# Side-chain changes in an antibody Fv directed at a Tsukamurella PD(D/E)XK endonuclease domain-containing protein

The starting design is an antibody Fv modelled against a PD(D/E)XK endonuclease domain-containing protein from Tsukamurella, of which the sequence here may be one domain. All structures and binding outcomes below are computed, and none is measured.

Target: MLAASWFTLRGHEVSWPLEPCRYDLVVNTGVELIRVQVKTTISRSANSWKVYLSTSRQGRTTYEEDEIDQFFIIDGDLTCYRIPLAAVKGLSAVHLSAYGRFRVEGFGNPRRTNEPSDR

Starting design: VH: QVQLQESGPGLVKPSQTLSLTCTVSAYPINSDFDWNWIRQHPGKGLEWIGYITYDGRIEYNPSLKSRVTISRDTSKNQFSLKLSSVTAADTAVYYCARLHMLRMILSWGQGTTLTVSS VL: DIQMTQSPSSLSASVGDRVTITCRASQNINGLVAWYQQKPGKVPKPLIYSGSTLQSGVPSRFSGSGSGTDFTLTISSLQPEDVATYFCHQVFSRYETFGAGTKLELK

Computed backbone of the complex, before any changes:
Amino acid sequence: MLAASWFTLRGHEVSWPLEPCRYDLVVNTGVELIRVQVKTTISRSANSWKVYLSTSRQGRTTYEEDEIDQFFIIDGDLTCYRIPLAAVKGLSAVHLSAYGRFRVEGFGNPRRTNEPSDR
Amino acid sequence: QVQLQESGPGLVKPSQTLSLTCTVSAYPINSDFDWNWIRQHPGKGLEWIGYITYDGRIEYNPSLKSRVTISRDTSKNQFSLKLSSVTAADTAVYYCARLHMLRMILSWGQGTTLTVSS
Amino acid sequence: DIQMTQSPSSLSASVGDRVTITCRASQNINGLVAWYQQKPGKVPKPLIYSGSTLQSGVPSRFSGSGSGTDFTLTISSLQPEDVATYFCHQVFSRYETFGAGTKLELK
């Protein structure tokens, strides 16, 4: 729900797959279609949000390039990340503190959504 | 499809401010991508200057940060570069570029040559 | 700041040769290296992203490999139209950096 709204508010078209598959959303950015897997986490470890990047429905496997293009991740503080599969290839879990480059506008801090990052 | 076009003066005097604008066609600059400025000195490689993201976040090359400002005008679908206190060392071809942060730079402007000369 | 050290700075090769260009990152970049081709008088053209994924329309003689800090662009059989300067680019850091470039010429 939140991930689809995030993309839609930015002018993207969002579709759900009709049949169960390895991605949650198809996002049309106007120039491409991207396959997005949505993950949420409330798990903290060592002062960082930990997110699992494997599926639990069909056995625990990591994702391959022919299955998804990116993860959209929402942490327990409602901070959002768009992480390409290549950046986490072969990893079943990551700590989001190492992925600050991929942080995008979230839902929890309105002041930061309107200010340049160089401040 | 997505097209970028640089515009600005070709010649600037030392100590003045360079001002360049990139006009983006066929895609809203506030929808996605990191909108970059990159320059190439004569006979040399590429130097990243900075970017402004679709959601307004800005980053600068630390070596240029004291002299550079990047801004945007979403109503005109443009983003801009200002480089202050130019010297002959700033003579280069300046590119605007569309970075897909999940992949690479997918679109480059044609480039505009800036010459700094008395 | 992540430095990208590209080598060699120039090389000459014959048509049909296997050409290898390397790029070393000063720290781990999680495989997020891109490669560009720039022909004389032209803008850079995308070749490879994420270390090994070919951009659409790029001939299959181009390949990318590597992990950690060491990355390689390979042309399996050099063609005359491959005369260009090649750049690596890291996109893992919020401060993007390019390698210095490798000028490839025909013998």
């Amino acid at each position: 729900m939140l991930a689809a709204s995030w993309f839609t508010l930015r002018g993207h078209e969002v579709s759900w797959p009709l049949e169960p598959c390895r991605y949650d959303l198809v996002v049309n950015t106007g120039v491409e279609l991207i396959r997005v897997q949505v993950k949420t986490t409330i798990s903290r470890s060592a002062n960082s949000w930990k997110v699992y990047l494997s599926t639990s429905r069909q056995g625990r496997t990591t994702y391959e390039e022919d299955e998804i293009d990116q993860f959209f991740i929402i942490d327990g503080d409602l901070t959002c990340y768009r992480i390409p599969l290549a950046a986490v290839k072969g990893l079943s879990a990551v700590h989001l503190s190492a992925y600050g480059r991929f942080r995008v506008e979230g839902f929890g801090n309105p002041r930061r959504t309107n200010e340049p990052s160089d401040r | 499809q997505v097209q970028l076009q640089e515009s600005g003066p070709g010649l600037v005097k030392p100590s003045q401010t360079l001002s360049l604008t990139c006009t983006v066609s066929a895609y809203p600059i506030n929808s996605d991508f990191d909108w970059n400025w990159i320059r190439q000195h004569p006979g040399k490689g590429l130097e990243w200057i900075g970017y402004i993201t679709y959601d307004g976040r800005i980053e600068y090359n630390p070596s240029l940060k004291s002299r550079v400002t990047i801004s945007r005008d979403t109503s005109k679908n443009q983003f801009s570069l200002k480089l202050s206190s130019v010297t002959a060392a700033d003579t280069a071809v300046y590119y605007c570029a569309r970075l897909h942060m999940l992949r690479m730079i997918l679109s480059w402007g044609q480039g505009t040559t800036l010459t700094v000369s008395s | 700041d992540i430095q990208m050290t590209q080598s060699p700075s120039s090389l000459s090769a014959s048509v049909g040769d296997r050409v290898t260009i390397t790029c070393r990152a000063s720290q781990n970049i999680n495989g997020l290296v891109a490669w560009y081709q720039q022909k004389p008088g032209k803008v850079p053209k995308p070749l490879i992203y994420s270390g090994s994924t070919l951009q659409s329309g790029v001939p299959s003689r181009f390949s990318g490999s590597g992990s950690g800090t060491d990355f390689t662009l390979t042309i399996s059989s050099l063609q005359p139209e491959d005369v260009a300067t090649y750049f690596c680019h890291q996109v893992f850091s919020r401060y993007e950096t390019f390698g210095a470039g490798t000028k490839l010429e025909l013998k």

Binder residues are marked HC (heavy chain) or LC (light chain) and numbered sequentially along each chain; unmarked residues are the target's. HC CDR1 lies against H12, T29 and V31 and reaches R82 and R101, while HC CDR2 meets W6, R101 and E105. HC CDR3 covers strand residues E32, Q70 and P84. The LC rests on helical residues A86, A87, Y99 and F102. Each mutant is compared with the baseline, the best design up to that point.

## 1. HC positions 34 and 56

The changes are D to S at HC position 34, which forms a salt bridge with R101, and G to Y at HC position 56, which has no stable contact. This mutant should bind less avidly than the baseline.

HC Y56 reaches P116, but HC S34 holds no partner, and HC Y51 no longer lies against R101. Losing the charge pair is a plausible cause, although the tyrosine may contribute.

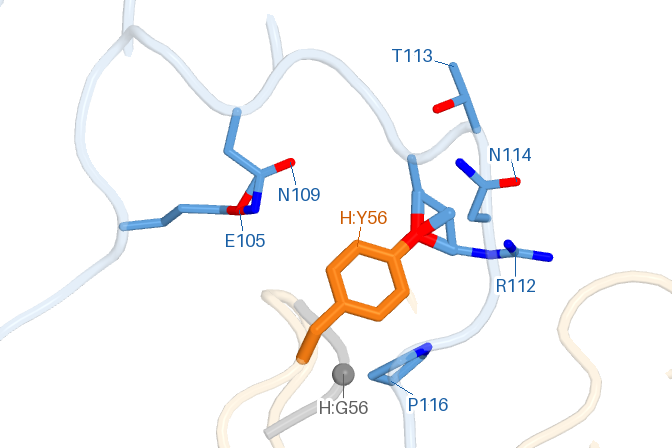
G to Y at HC position 56 near E105 and P116, with the old side chain gray, the new one orange and target residues blue. These views use one predicted model apiece and draw its polar contacts as dashes; some don't hold up in repeat predictions, and the text doesn't count them.

## 2. HC positions 55 and 58

This mutant carries D to A at HC position 55 and I to T at HC position 58, both in CDR2. The aspartate hydrogen-bonds to the E105 backbone, close to that residue's like charge; the isoleucine has no lasting contact. Predicted affinity is conserved.

HC A55 only grazes E105 and R119, and HC T58 remains unengaged. The lost hydrogen bond may be offset by relief of repulsion.

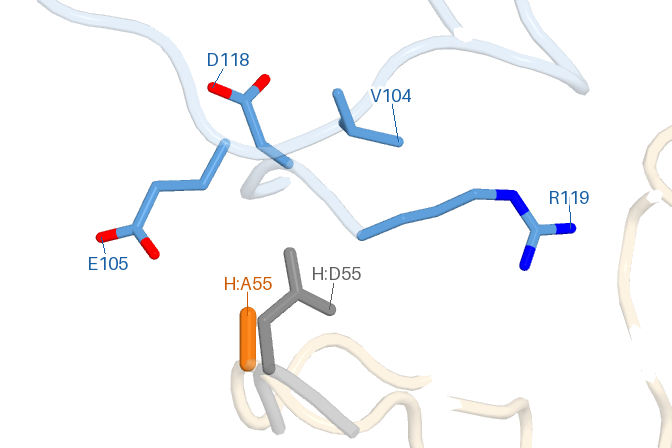
D to A at HC position 55, with V104, E105, D118 and R119.

## 3. HC positions 55 and 100

Here D to Y at HC position 55, beside E105, accompanies H to K at HC position 100, whose histidine lies against E32 and hydrogen-bonds to it. Predicted binding appears greatly diminished.

No reliable pose emerges. The tyrosine may crowd the E105 loop, or lysine may poorly replace a planar side chain at E32.

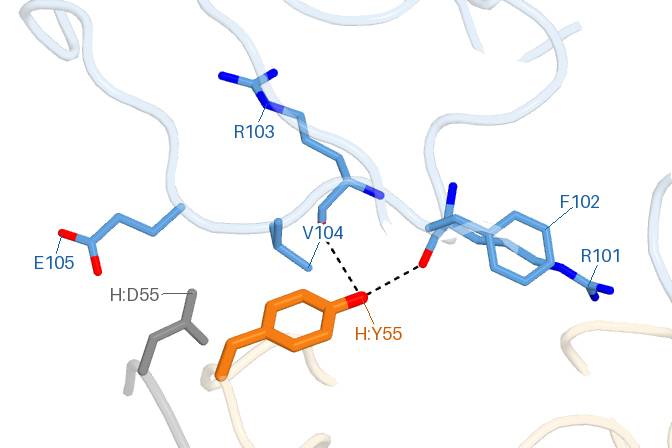
D to Y at HC position 55, with target residues R101 to E105.

## 4. HC position 51 and LC position 32

Y to Q at HC position 51 replaces a ring that touches and hydrogen-bonds to R101. L to F at LC position 32 enlarges a side chain seated against A86, A87 and F102. The modelled interface binds far worse.

The complex cannot be placed with confidence. Either R101 loses a useful aromatic partner or phenylalanine overfills the leucine's site, and both may apply.

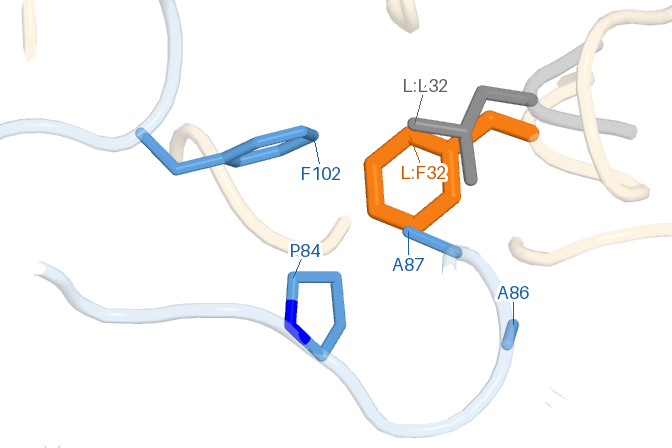
L to F at LC position 32, with P84, A86, A87 and F102.

## 5. HC positions 34 and 58

D to S at HC position 34, the salt-bridge partner of R101, is paired with I to F at HC position 58, which makes no steady contact. This mutant should bind much less avidly than the baseline.

Its pose is uncertain. Both mutants with this serine lose ground, which casts suspicion on it, but the deeper loss here may involve the phenylalanine.

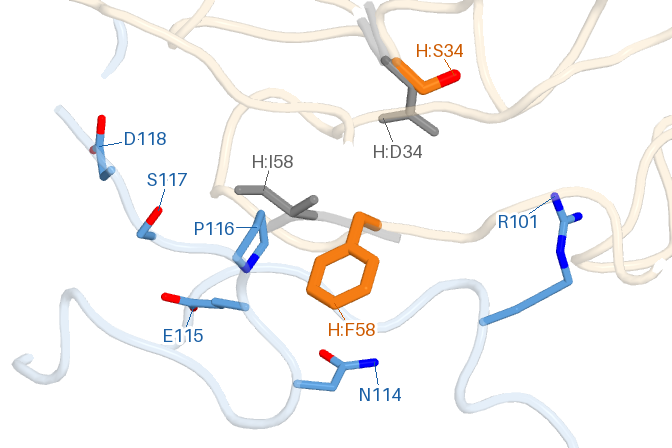
I to F at HC position 58 and D to S at HC position 34, with R101 and N114 to D118.

## 6. HC positions 31 and 100

The changes are S to T at HC position 31, whose backbone hydrogen-bonds to H12, and H to R at HC position 100, the hydrogen-bond partner of E32. Predicted affinity is greatly improved, and both changes enter the baseline.

The pose shifts. HC R100 forms a salt bridge with E32 despite the nearby positive R82, while HC T31 only brushes R10, H12 and T29. The arginine is the likelier contributor, though it is not tested alone: its planar guanidinium can pair with a carboxylate in a way lysine cannot. The bridge from HC D34 to R101 disappears, so it is not needed in every pose.

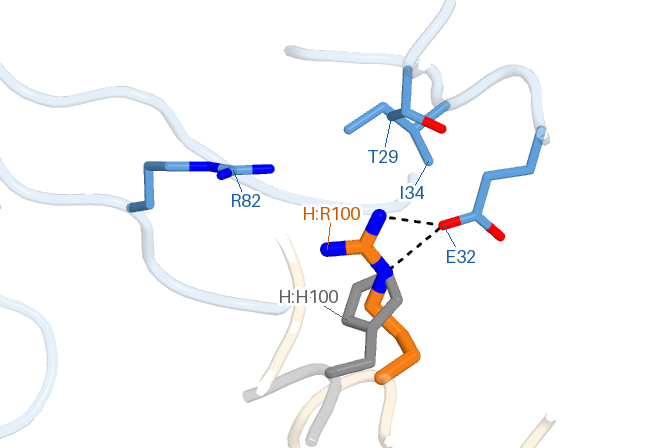
H to R at HC position 100, with T29, E32, I34 and R82.

## 7. HC position 103 and LC position 92

R to L at HC position 103 replaces an arginine now bridged to D69. F to Y at LC position 92 alters a residue whose backbone hydrogen-bonds to R101. Computed binding appears sharply diminished.

No dependable pose is found. Leucine cannot pair with D69, which may explain the loss, but the added hydroxyl could also interfere.

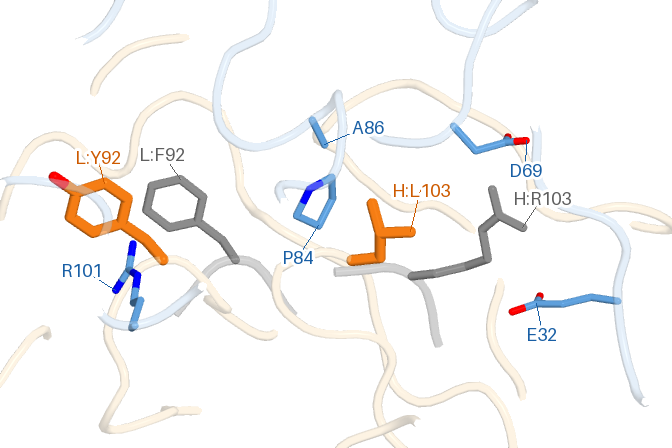
R to L at HC position 103 and F to Y at LC position 92, with E32, D69, P84, A86 and R101.

## 8. LC positions 31 and 94

This mutant combines G to Y at LC position 31, which has no stable contact, with R to S at LC position 94, which only skims R101. The modelled interface binds better, and both changes are kept.

In a shifted pose, LC Y31 rests against A86 and K89 and makes a backbone-to-backbone hydrogen bond with A86. LC S94 hardly engages R101, but HC D34 and HC Y51 regain their hold on it. Both the added packing and the removal of a positive charge near R101 could help.

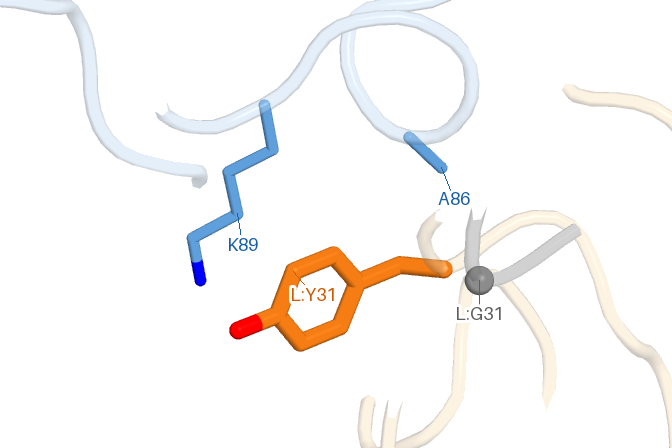
G to Y at LC position 31 beside A86 and K89, with the old binder laid onto the new pose.

## 9. LC positions 31 and 95

The changes are Y to D at LC position 31, which contacts A86 and K89, and Y to D at LC position 95, which has no persistent target contact. This mutant should bind far less avidly than the baseline.

The model settles on no trustworthy pose. A short carboxylate may cover A86 and K89 poorly, or LC Y95 may support the binder's own loops.

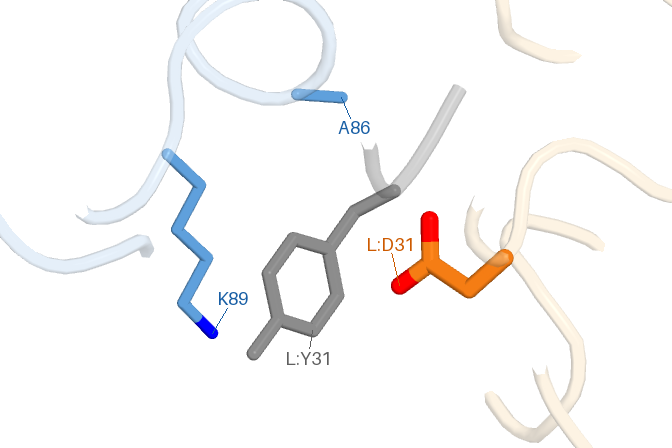
Y to D at LC position 31, with A86 and K89.

## 10. HC position 51 and LC position 92

Y to W at HC position 51, a partner of R101, comes with F to Y at LC position 92, now lying against A87 and Y99. Predicted affinity is compromised.

HC W51 makes no steady contact, and HC D34 loses its bridge to R101. LC Y92 trades the packing for a backbone hydrogen bond to R101. Tryptophan may fit poorly beside the arginine, though both mutants with LC Y92 also fare worse.

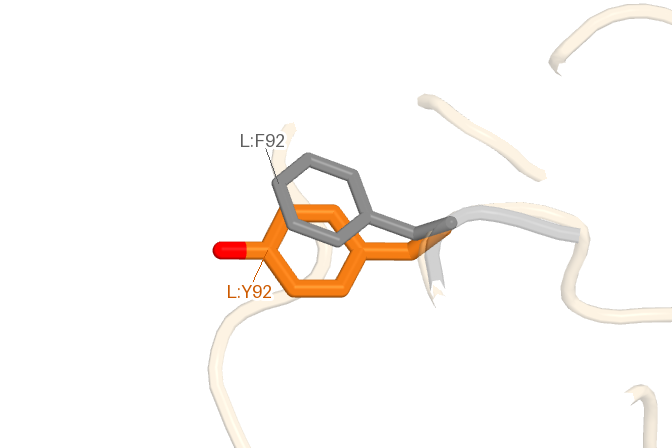
F to Y at LC position 92, with the old binder laid onto the new pose and no target residue close enough to draw.

## 11. HC position 59 and LC position 30

E to D at HC position 59 shortens an unengaged side chain. N to I at LC position 30 replaces a residue that lies along A86 to K89 and hydrogen-bonds to the A87 and K89 backbone. Predicted binding appears diminished.

Neither new residue holds a contact, and as the pose shifts, HC D34 and HC Y51 release R101. Isoleucine cannot reproduce the amide's hydrogen bonds, which probably help position the LC.

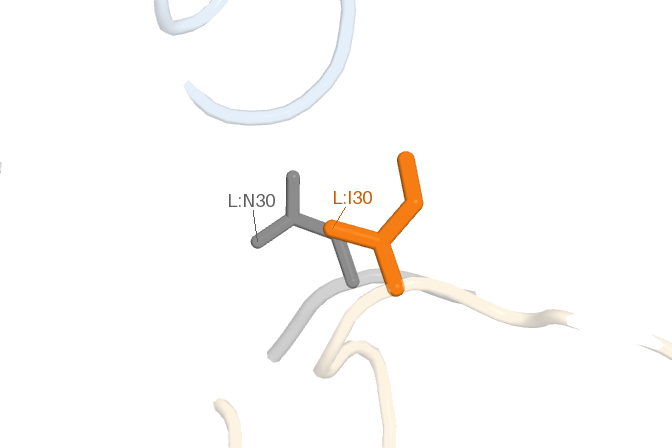
N to I at LC position 30, with the old binder laid onto the new pose and no target residue within drawing range.

## 12. HC position 55 and LC position 94

The changes are D to E at HC position 55, now merely near the like charge of E105, and S to Y at LC position 94, which grazes R101. The modelled interface binds better, and both join the baseline.

HC E55 lies against V104 and E105 and restores the hydrogen bond to the E105 backbone, although the like charges remain close. LC Y94 contacts G100, R101 and R119 and hydrogen-bonds to the G100 and R101 backbone. Greater reach plausibly helps at both sites.

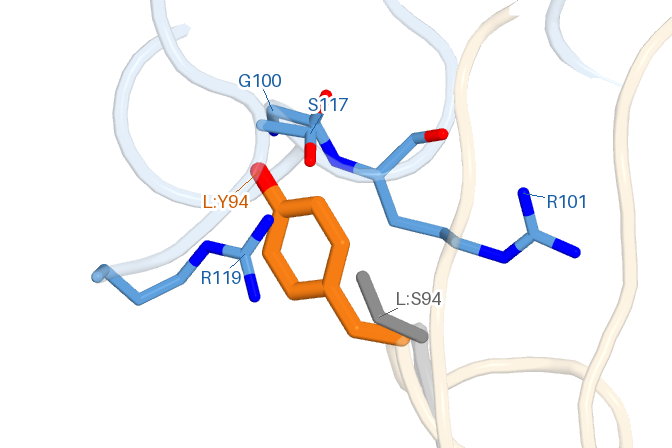
S to Y at LC position 94, with G100, R101, S117 and R119.

## 13. HC positions 27 and 32

Y to D at HC position 27 replaces a residue that covers G30 and V31 and hydrogen-bonds to the T29 backbone. D to L at HC position 32 replaces one that hydrogen-bonds to H12 and forms a salt bridge with R82. This mutant should bind less avidly than the baseline.

HC D27 scarcely reaches V31, while HC L32 nestles among W6, F7, H12 and R82. The new packing apparently fails to repay the lost ring and polar bonds.

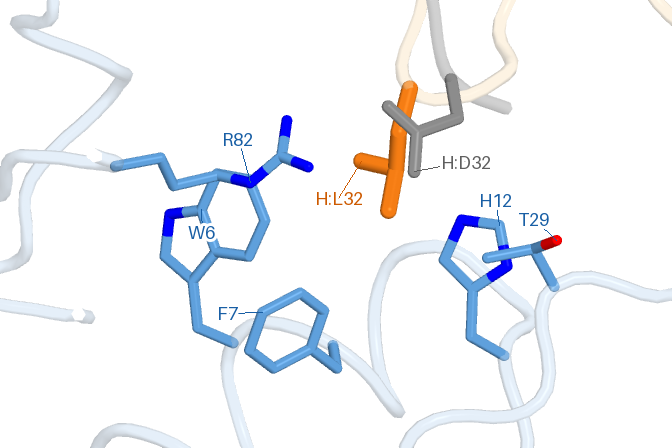
D to L at HC position 32, with W6, F7, H12, T29 and R82.

## 14. HC position 59 and LC position 31

E to T at HC position 59, which now touches S117, is combined with Y to K at LC position 31, against A86 and K89. Predicted affinity is conserved, and the baseline stands.

HC T59 loses its contact. LC K31 keeps the packing and backbone hydrogen bond and adds a salt bridge with E65, perhaps offset by repulsion from K89. Length may matter more here than aromaticity.

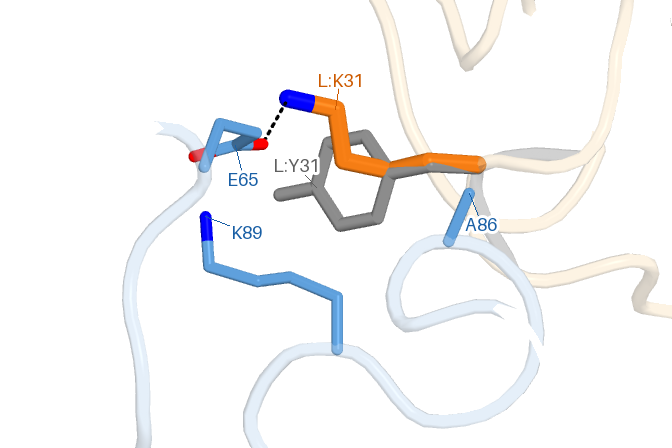
Y to K at LC position 31, with E65, A86 and K89.

## The final design and what the target favors

The best design is mutant 12, which has a confidently modelled interface and is predicted to bind far better than the start. Its new residues are HC T31, HC E55, HC R100, LC Y31 and LC Y94.

Final design: VH: QVQLQESGPGLVKPSQTLSLTCTVSAYPINTDFDWNWIRQHPGKGLEWIGYITYEGRIEYNPSLKSRVTISRDTSKNQFSLKLSSVTAADTAVYYCARLRMLRMILSWGQGTTLTVSS VL: DIQMTQSPSSLSASVGDRVTITCRASQNINYLVAWYQQKPGKVPKPLIYSGSTLQSGVPSRFSGSGSGTDFTLTISSLQPEDVATYFCHQVFSYYETFGAGTKLELK

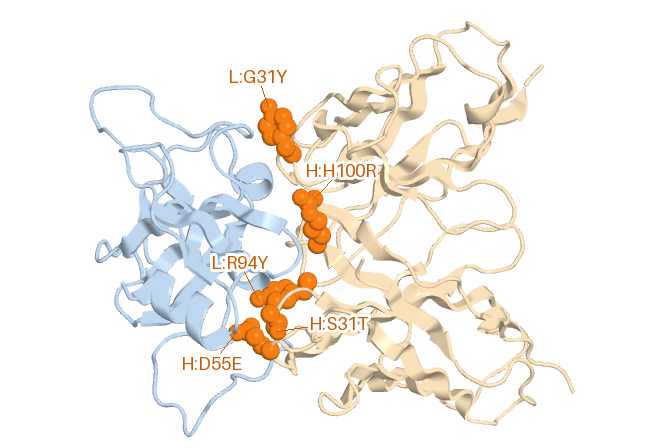
The final complex, with the target pale blue, the binder pale orange and side chains that differ from the start as orange spheres.

Because every mutant carries paired changes, single-position preferences are inferences. The predictions favor arginines at HC positions 100 and 103, facing E32 and D69, and aspartates at HC positions 32 and 34, facing R82 and R101. They favor tyrosines at HC position 51 and LC position 94 around R101, and at HC position 27 over V31, with glutamate at HC position 55 reaching the E105 backbone. Along A86 to K89, the preferred LC residues are asparagine at position 30, a long side chain such as tyrosine or lysine at 31, leucine at 32 and phenylalanine at 92.

The predictions weigh against removing those charge pairs, substituting HC Y51, enlarging LC L32 or LC F92, placing lysine at HC position 100 or tyrosine at HC position 55, and shortening the contacting tyrosines to aspartate. They also disfavor hydrophobic replacements where a polar side chain already has a hydrogen-bond partner on the target.